User: The target is the small subunit of exodeoxyribonuclease 7 from Actinomycetes: MSDAATPPDRPVDSLSYEEARDELVAIVARLEAGSATLEDSLGLWERGEALAARCQSLLDGAYARIAAKDAGEDDADAGVVGIVPEEGEDER
The starting binder is a 67-residue minibinder: SMPEVRQLAKEILELMGRMDVAMGRTKRALDEGDYRAAAKHNQRVKDLFAEVIEKKKEVRRLMDAMA

In silico complex, binder last:
Amino acid sequence: MSDAATPPDRPVDSLSYEEARDELVAIVARLEAGSATLEDSLGLWERGEALAARCQSLLDGAYARIAAKDAGEDDADAGVVGIVPEEGEDER
Amino acid sequence: SMPEVRQLAKEILELMGRMDVAMGRTKRALDEGDYRAAAKHNQRVKDLFAEVIEKKKEVRRLMDAMA
Repeated sequence: MSDAATPPDRPVDSLSYEEARDELVAIVARLEAGSATLEDSLGLWERGEALAARCQSLLDGAYARIAAKDAGEDDADAGVVGIVPEEGEDER
Repeated sequence: SMPEVRQLAKEILELMGRMDVAMGRTKRALDEGDYRAAAKHNQRVKDLFAEVIEKKKEVRRLMDAMA
């Protein structure tokens, strides 16, 4: 019938975490179900990449604000403590 | 291939479900004033999201190969 009648695409930078997360989940669900054409899937993945980056940016910001308020009482960014990654350190 | 893309999409959905649980725990810890727990749960969210990002990159490569 008509192409995918998705909601209007708001600028990713204007979305809250929950809004960006909900849209990303919907995009992934469409791809899992196989309901999108290849052409639509490529467009959805481009937006999904932007949504994922938005989500990550918002999570990092929320954590940084919380850590600053706690005055480092439970600081996960202390270089001495946070050097035990699962595989190896990238550059730290 | 599309079957590989579908499998990766399923894995991403599972990871996002785990992220949602961890975000709920972060919010609850903030509400209780337990900033140490909030930081711990937020780190789990970041780790899970890094896995989502890796899988999303792989999906993009597969889609590009099919175009």
Where do they meet?

Expert: The binder lays two helices against a helical surface of the target. Helix 1 meets target residues from Y17 to E32, while helix 2 runs from target L38 and W45 to Y63 and D70. All structures and changes in binding here come from calculation, not experiment. Each candidate is compared with the incumbent, the best design so far.

User: What does R to H at position 60 do?

Expert: Predicted binding is essentially unchanged. R60, on helix 2, forms a salt bridge with target E49, whereas the shorter, mostly neutral histidine finds no steady partner. The pose shifts, and the bridge appears dispensable. The starting design remains the incumbent.

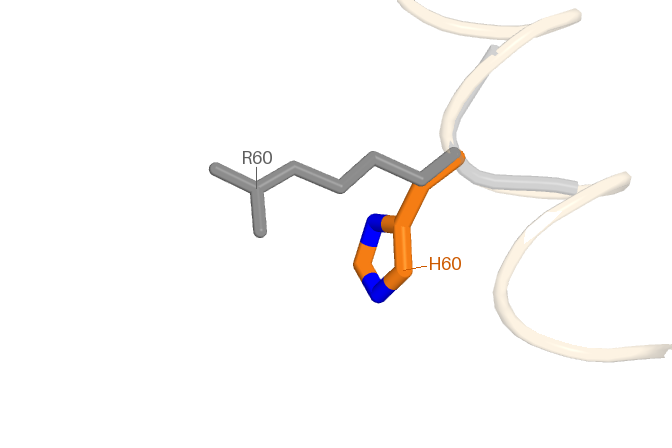
R to H at position 60, with the old side chain gray and the new one orange; target residues, blue in these close-ups, are too distant to appear. Throughout, dashed lines are the polar contacts of just the one model drawn; only those that persist from model to model count as bonds in the text.

User: And V to A at position 59?

Expert: The calculation favors neither version. Alanine loses the valine's packing against target W45, but the pose moves and binder V45 meets target Q56, perhaps compensating. Valine stays.

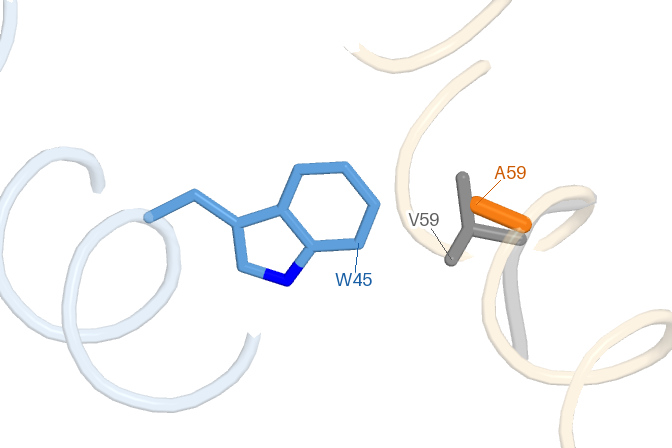
V to A at position 59, beside target W45.

User: What about A to S at position 39?

Expert: Predicted affinity holds steady. Both small side chains rest against target Y63, and although the pose shifts, the added hydroxyl finds no hydrogen bond to the target. Alanine is kept.

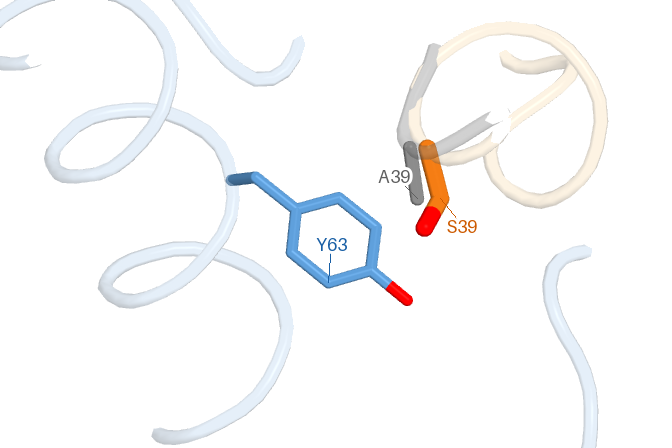
A to S at position 39, beside target Y63.

User: How does K to R at position 46 fare?

Expert: It is predicted to boost binding greatly, and this candidate becomes the incumbent. Arginine keeps the lysine's salt bridge with target D60 and adds packing on target Y63, as a flat guanidinium group readily can.

The pose also shifts. On helix 1, binder V5, R6 and L13 gain contacts with target L31, E32 and V25, respectively. Binder D20 and K56 lose their salt bridges, and binder M23 leaves target L59. The gain may therefore reflect the overall reseating more than any contact of the arginine itself.

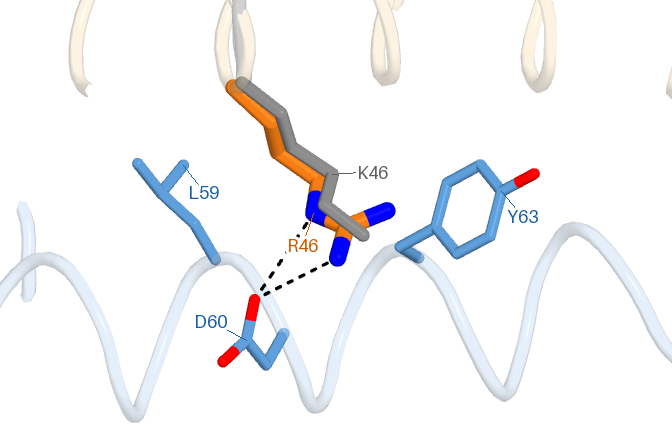
K to R at position 46, with target L59, D60 and Y63.

User: What happens with K to M at position 56?

Expert: The candidate is predicted to bind better and takes over as the incumbent. This helix 2 lysine packs against target W45, E49 and A52, but no longer has its salt bridge to E49. Methionine retains that packing and the backbone hydrogen bond to W45, and also reaches target L24 and G48. A flexible, uncharged chain probably suits this largely nonpolar spot, where an unpaired charge would be costly to bury.

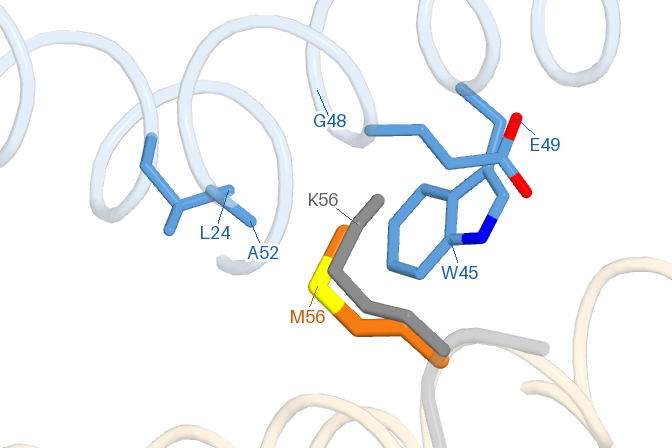
K to M at position 56, among target L24, W45, G48, E49 and A52.

User: Does M to F at position 2 matter?

Expert: Predicted binding stays level, so methionine remains. At this tip of helix 1, neither side chain touches the target consistently, leaving the aromatic ring little to contribute.

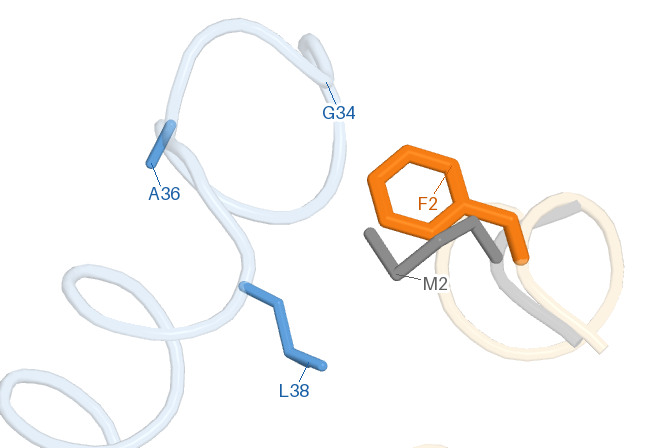
M to F at position 2, with target G34, A36 and L38.

User: And M to R at position 2?

Expert: The calculation shows no real preference, and the incumbent stands. Arginine also lacks a lasting partner. Binder R6 loses its contacts with target E32 and G34, and binder M63 leaves target L38, without evident cost.

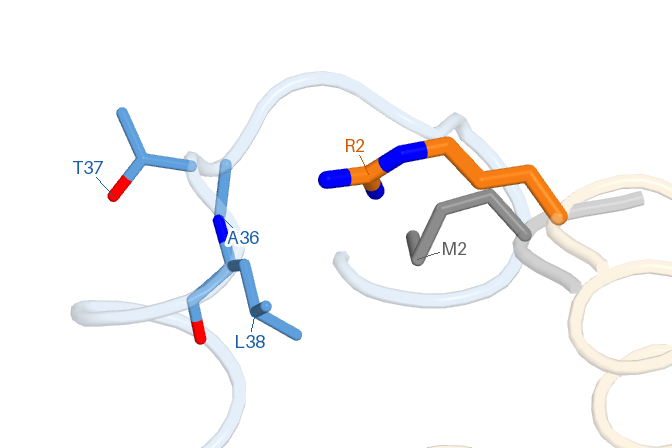
M to R at position 2, with target A36, T37 and L38.

User: What comes of R to H at position 46?

Expert: Predicted affinity is about the same. Histidine gives up the salt bridge with target D60, but stays on target Y63, packs on target L59 and hydrogen-bonds to its backbone. This could be an even trade, or the bridge may matter little. Arginine is retained.

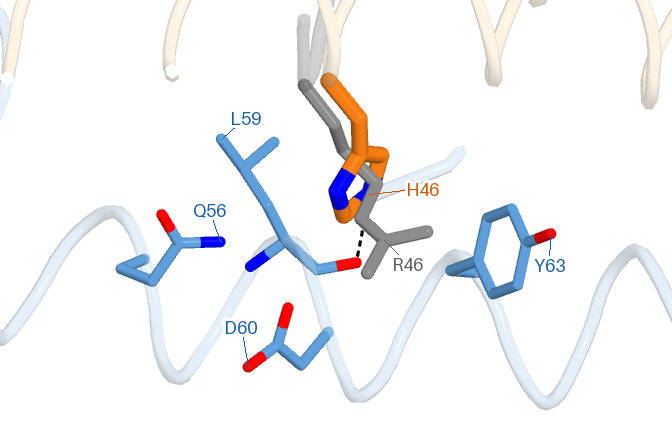
R to H at position 46, with target Q56, L59, D60 and Y63.

User: How about T to I at position 26?

Expert: The substitution leaves predicted binding unchanged and is not adopted. Threonine on helix 1 only grazes target I66, and the more hydrophobic isoleucine does likewise. Elsewhere, binder L30 slips off I66, while binder R6 gains a hydrogen bond to the backbone of target A33.

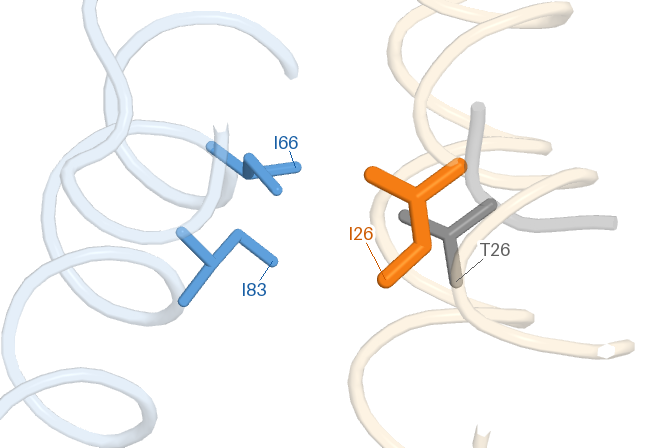
T to I at position 26, with target I66 and I83.

User: What does R to V at position 36 do?

Expert: It is neither favored nor disfavored by the calculation. R36, early in helix 2, makes a backbone hydrogen bond with target D70, which valine merely brushes. That bond at the edge of the site seems to add little. The incumbent keeps arginine.

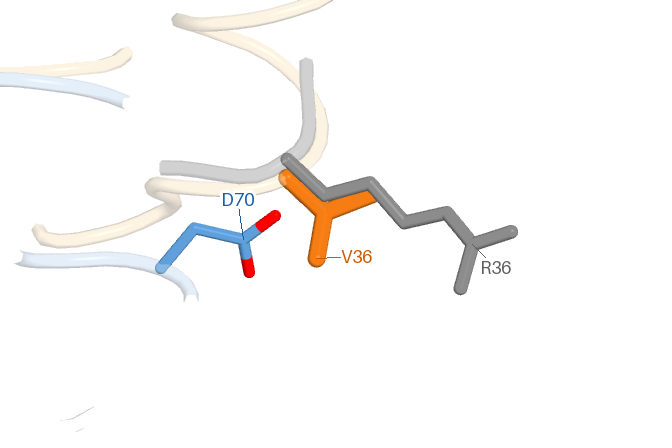
R to V at position 36, beside target D70.

User: And R to S at position 46?

Expert: The candidate is predicted to bind about as well as the incumbent, which stays. Serine loses the salt bridge with target D60 and hardly reaches target Y63. With M56 present, then, the arginine's contacts look dispensable, and they do not by themselves explain its large predicted advantage over lysine.

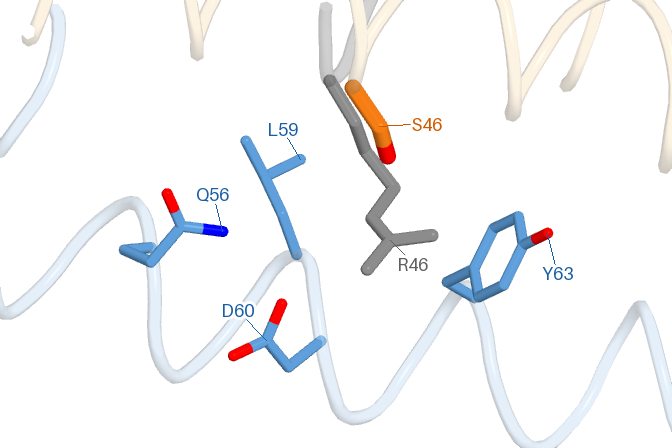
R to S at position 46, with target Q56, L59, D60 and Y63.

User: What is the effect of F to L at position 49?

Expert: Predicted affinity increases, making this the new incumbent. In the middle of helix 2, phenylalanine packs against target A52, C55, Q56 and L59. Leucine keeps all but A52, which binder M56 also stops touching. Lost contacts do not explain a gain, but a smaller aliphatic side chain may fit between the helices more comfortably than a rigid ring.

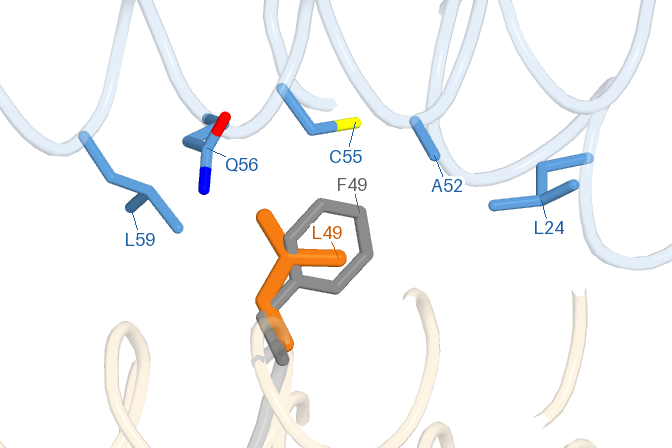
F to L at position 49, among target L24, A52, C55, Q56 and L59.

User: What about R to E at position 18?

Expert: Reversing the charge makes no appreciable difference to predicted binding. Neither residue at this helix 1 position has a steady target contact, which probably explains the tolerance. Arginine stays.

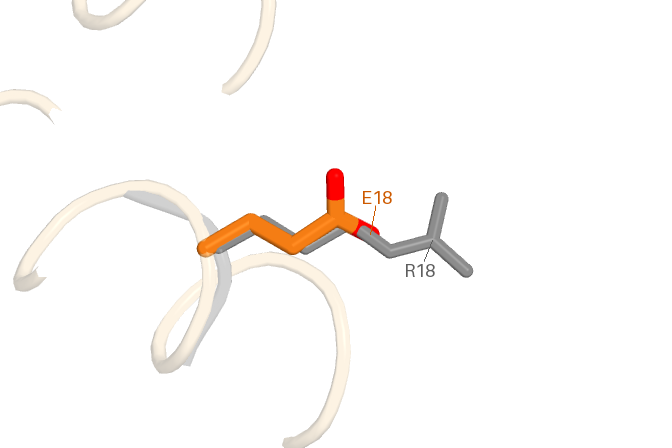
R to E at position 18, with no target residue near enough to draw.

User: How does M to L at position 63 compare?

Expert: The two come out about even in predicted affinity. Near the end of helix 2, methionine spans target L38, S41, L42 and W45, while the shorter leucine touches only S41 and W45. The extra reach appears optional, though the incumbent retains it.

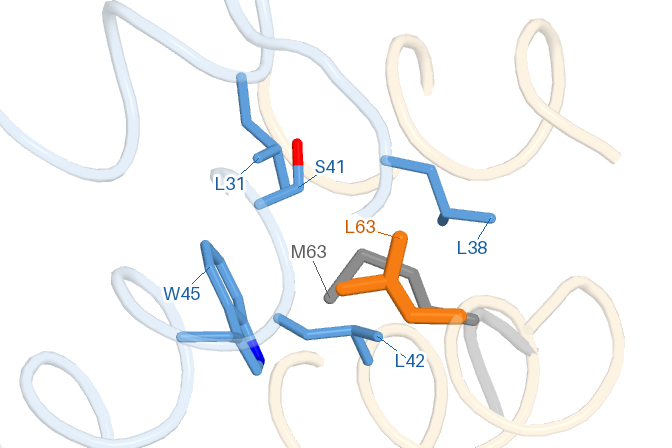
M to L at position 63, with target L31, L38, S41, L42 and W45.

User: And D to E at position 20?

Expert: Predicted binding is much the same, so aspartate is kept. Either acid forms a salt bridge from helix 1 to target R21, and the longer glutamate also packs against it. Binder R36 loses its hydrogen bond with target D70. The flexible R21 seems to accommodate both lengths.

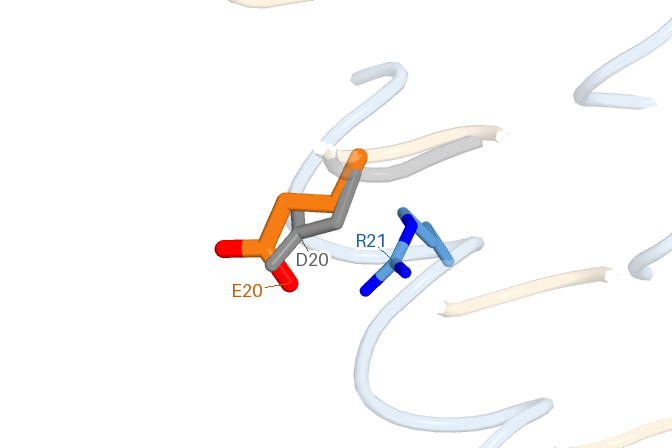
D to E at position 20, beside target R21.

User: What follows from N to L at position 42?

Expert: The calculation rates it level with the incumbent, which is unchanged. This helix 2 asparagine hydrogen-bonds to the backbone of target Y63 and packs on Y63 and I66. Leucine cannot make that bond and instead lies against target A62 and Y63, so nonpolar packing may offset the loss. The bond between binder R36 and target D70 drops out here too.

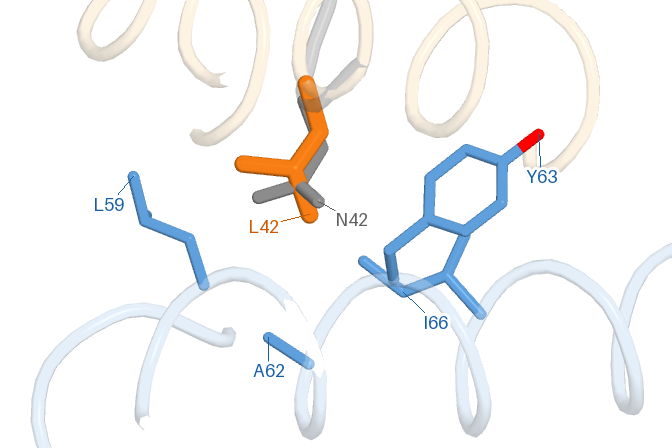
N to L at position 42, with target L59, A62, Y63 and I66.

User: What does L to Y at position 13 do?

Expert: Predicted affinity neither increases nor decreases appreciably. Leucine on helix 1 covers target V28, A29 and E32, whereas the bulkier tyrosine rests on target V25. Binder K10 picks up E32, possibly compensating, and binder R36 again loses its bond with target D70. Leucine stays.

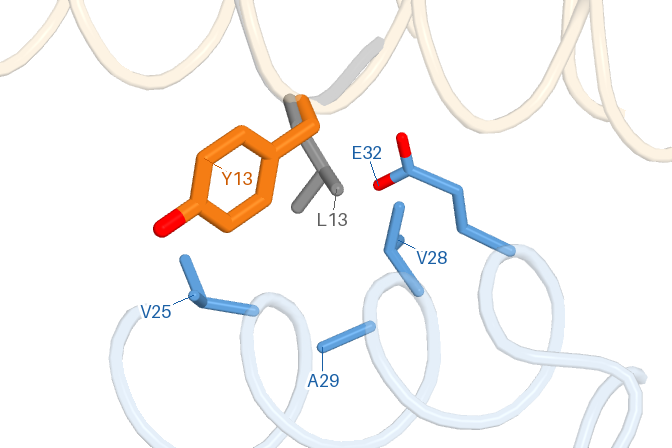
L to Y at position 13, with target V25, V28, A29 and E32.

User: And L to V at position 49?

Expert: Predicted binding is effectively unchanged, and leucine is retained. Valine keeps target Q56 and L59 but falls short of C55, and the bond from binder R36 to target D70 is absent. The result fits the idea that this spot prefers a modest aliphatic side chain to phenylalanine.

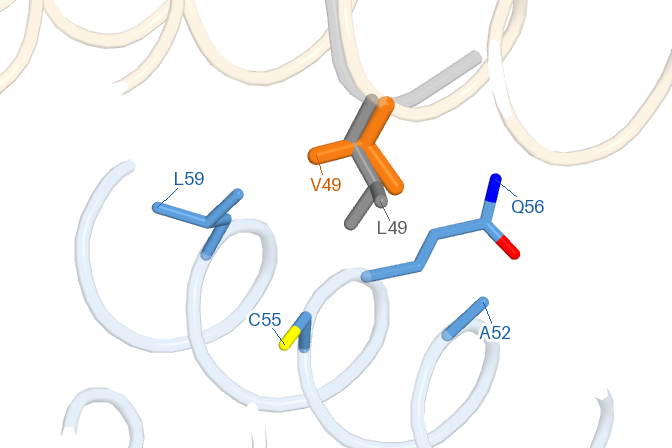
L to V at position 49, with target A52, C55, Q56 and L59.

User: Which design comes out best overall?

Expert: The one combining K to R at position 46, K to M at position 56 and F to L at position 49. It is predicted to bind far better than the start, with a confidently modelled interface.

Its sequence is: SMPEVRQLAKEILELMGRMDVAMGRTKRALDEGDYRAAAKHNQRVRDLLAEVIEKMKEVRRLMDAMA

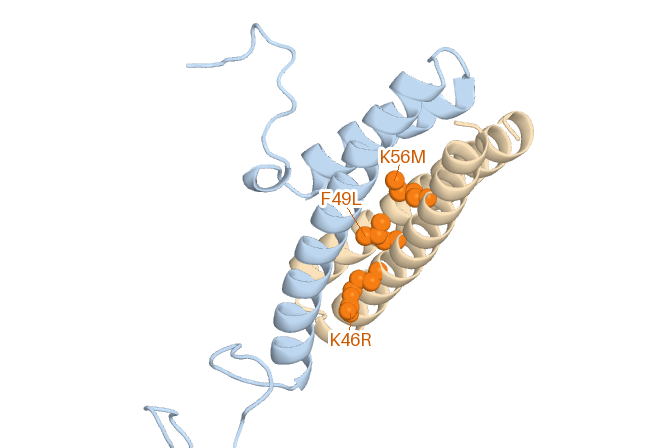
The final complex, with the target pale blue, the binder pale orange and the side chains that differ from the start as orange spheres.

User: What does this target want from a binder?

Expert: The predictions favor well-fitted nonpolar side chains along helix 2. Binder position 56 does better with methionine than lysine against target L24, W45 and G48. Position 49 suits leucine or valine against target Q56 and L59. At position 46, near target D60 and Y63, arginine is strongly favored over lysine, although histidine and serine match it once M56 is present.

In the model, binder A9, I12, L13 and M16 cover the target's nonpolar stretch from L24 to L31, binder V59 and M63 rest on target W45, and an acid at position 20 pairs with target R21. Several of these positions tolerate change, and A9, I12 and M16 are untested.

The choices to avoid are lysine at binder positions 46 and 56 and phenylalanine at 49. Substitutions at the peripheral positions 2, 18, 26 and 36 bring no predicted gain. For this target, the calculations suggest that how a side chain fits matters more than how many contacts it makes.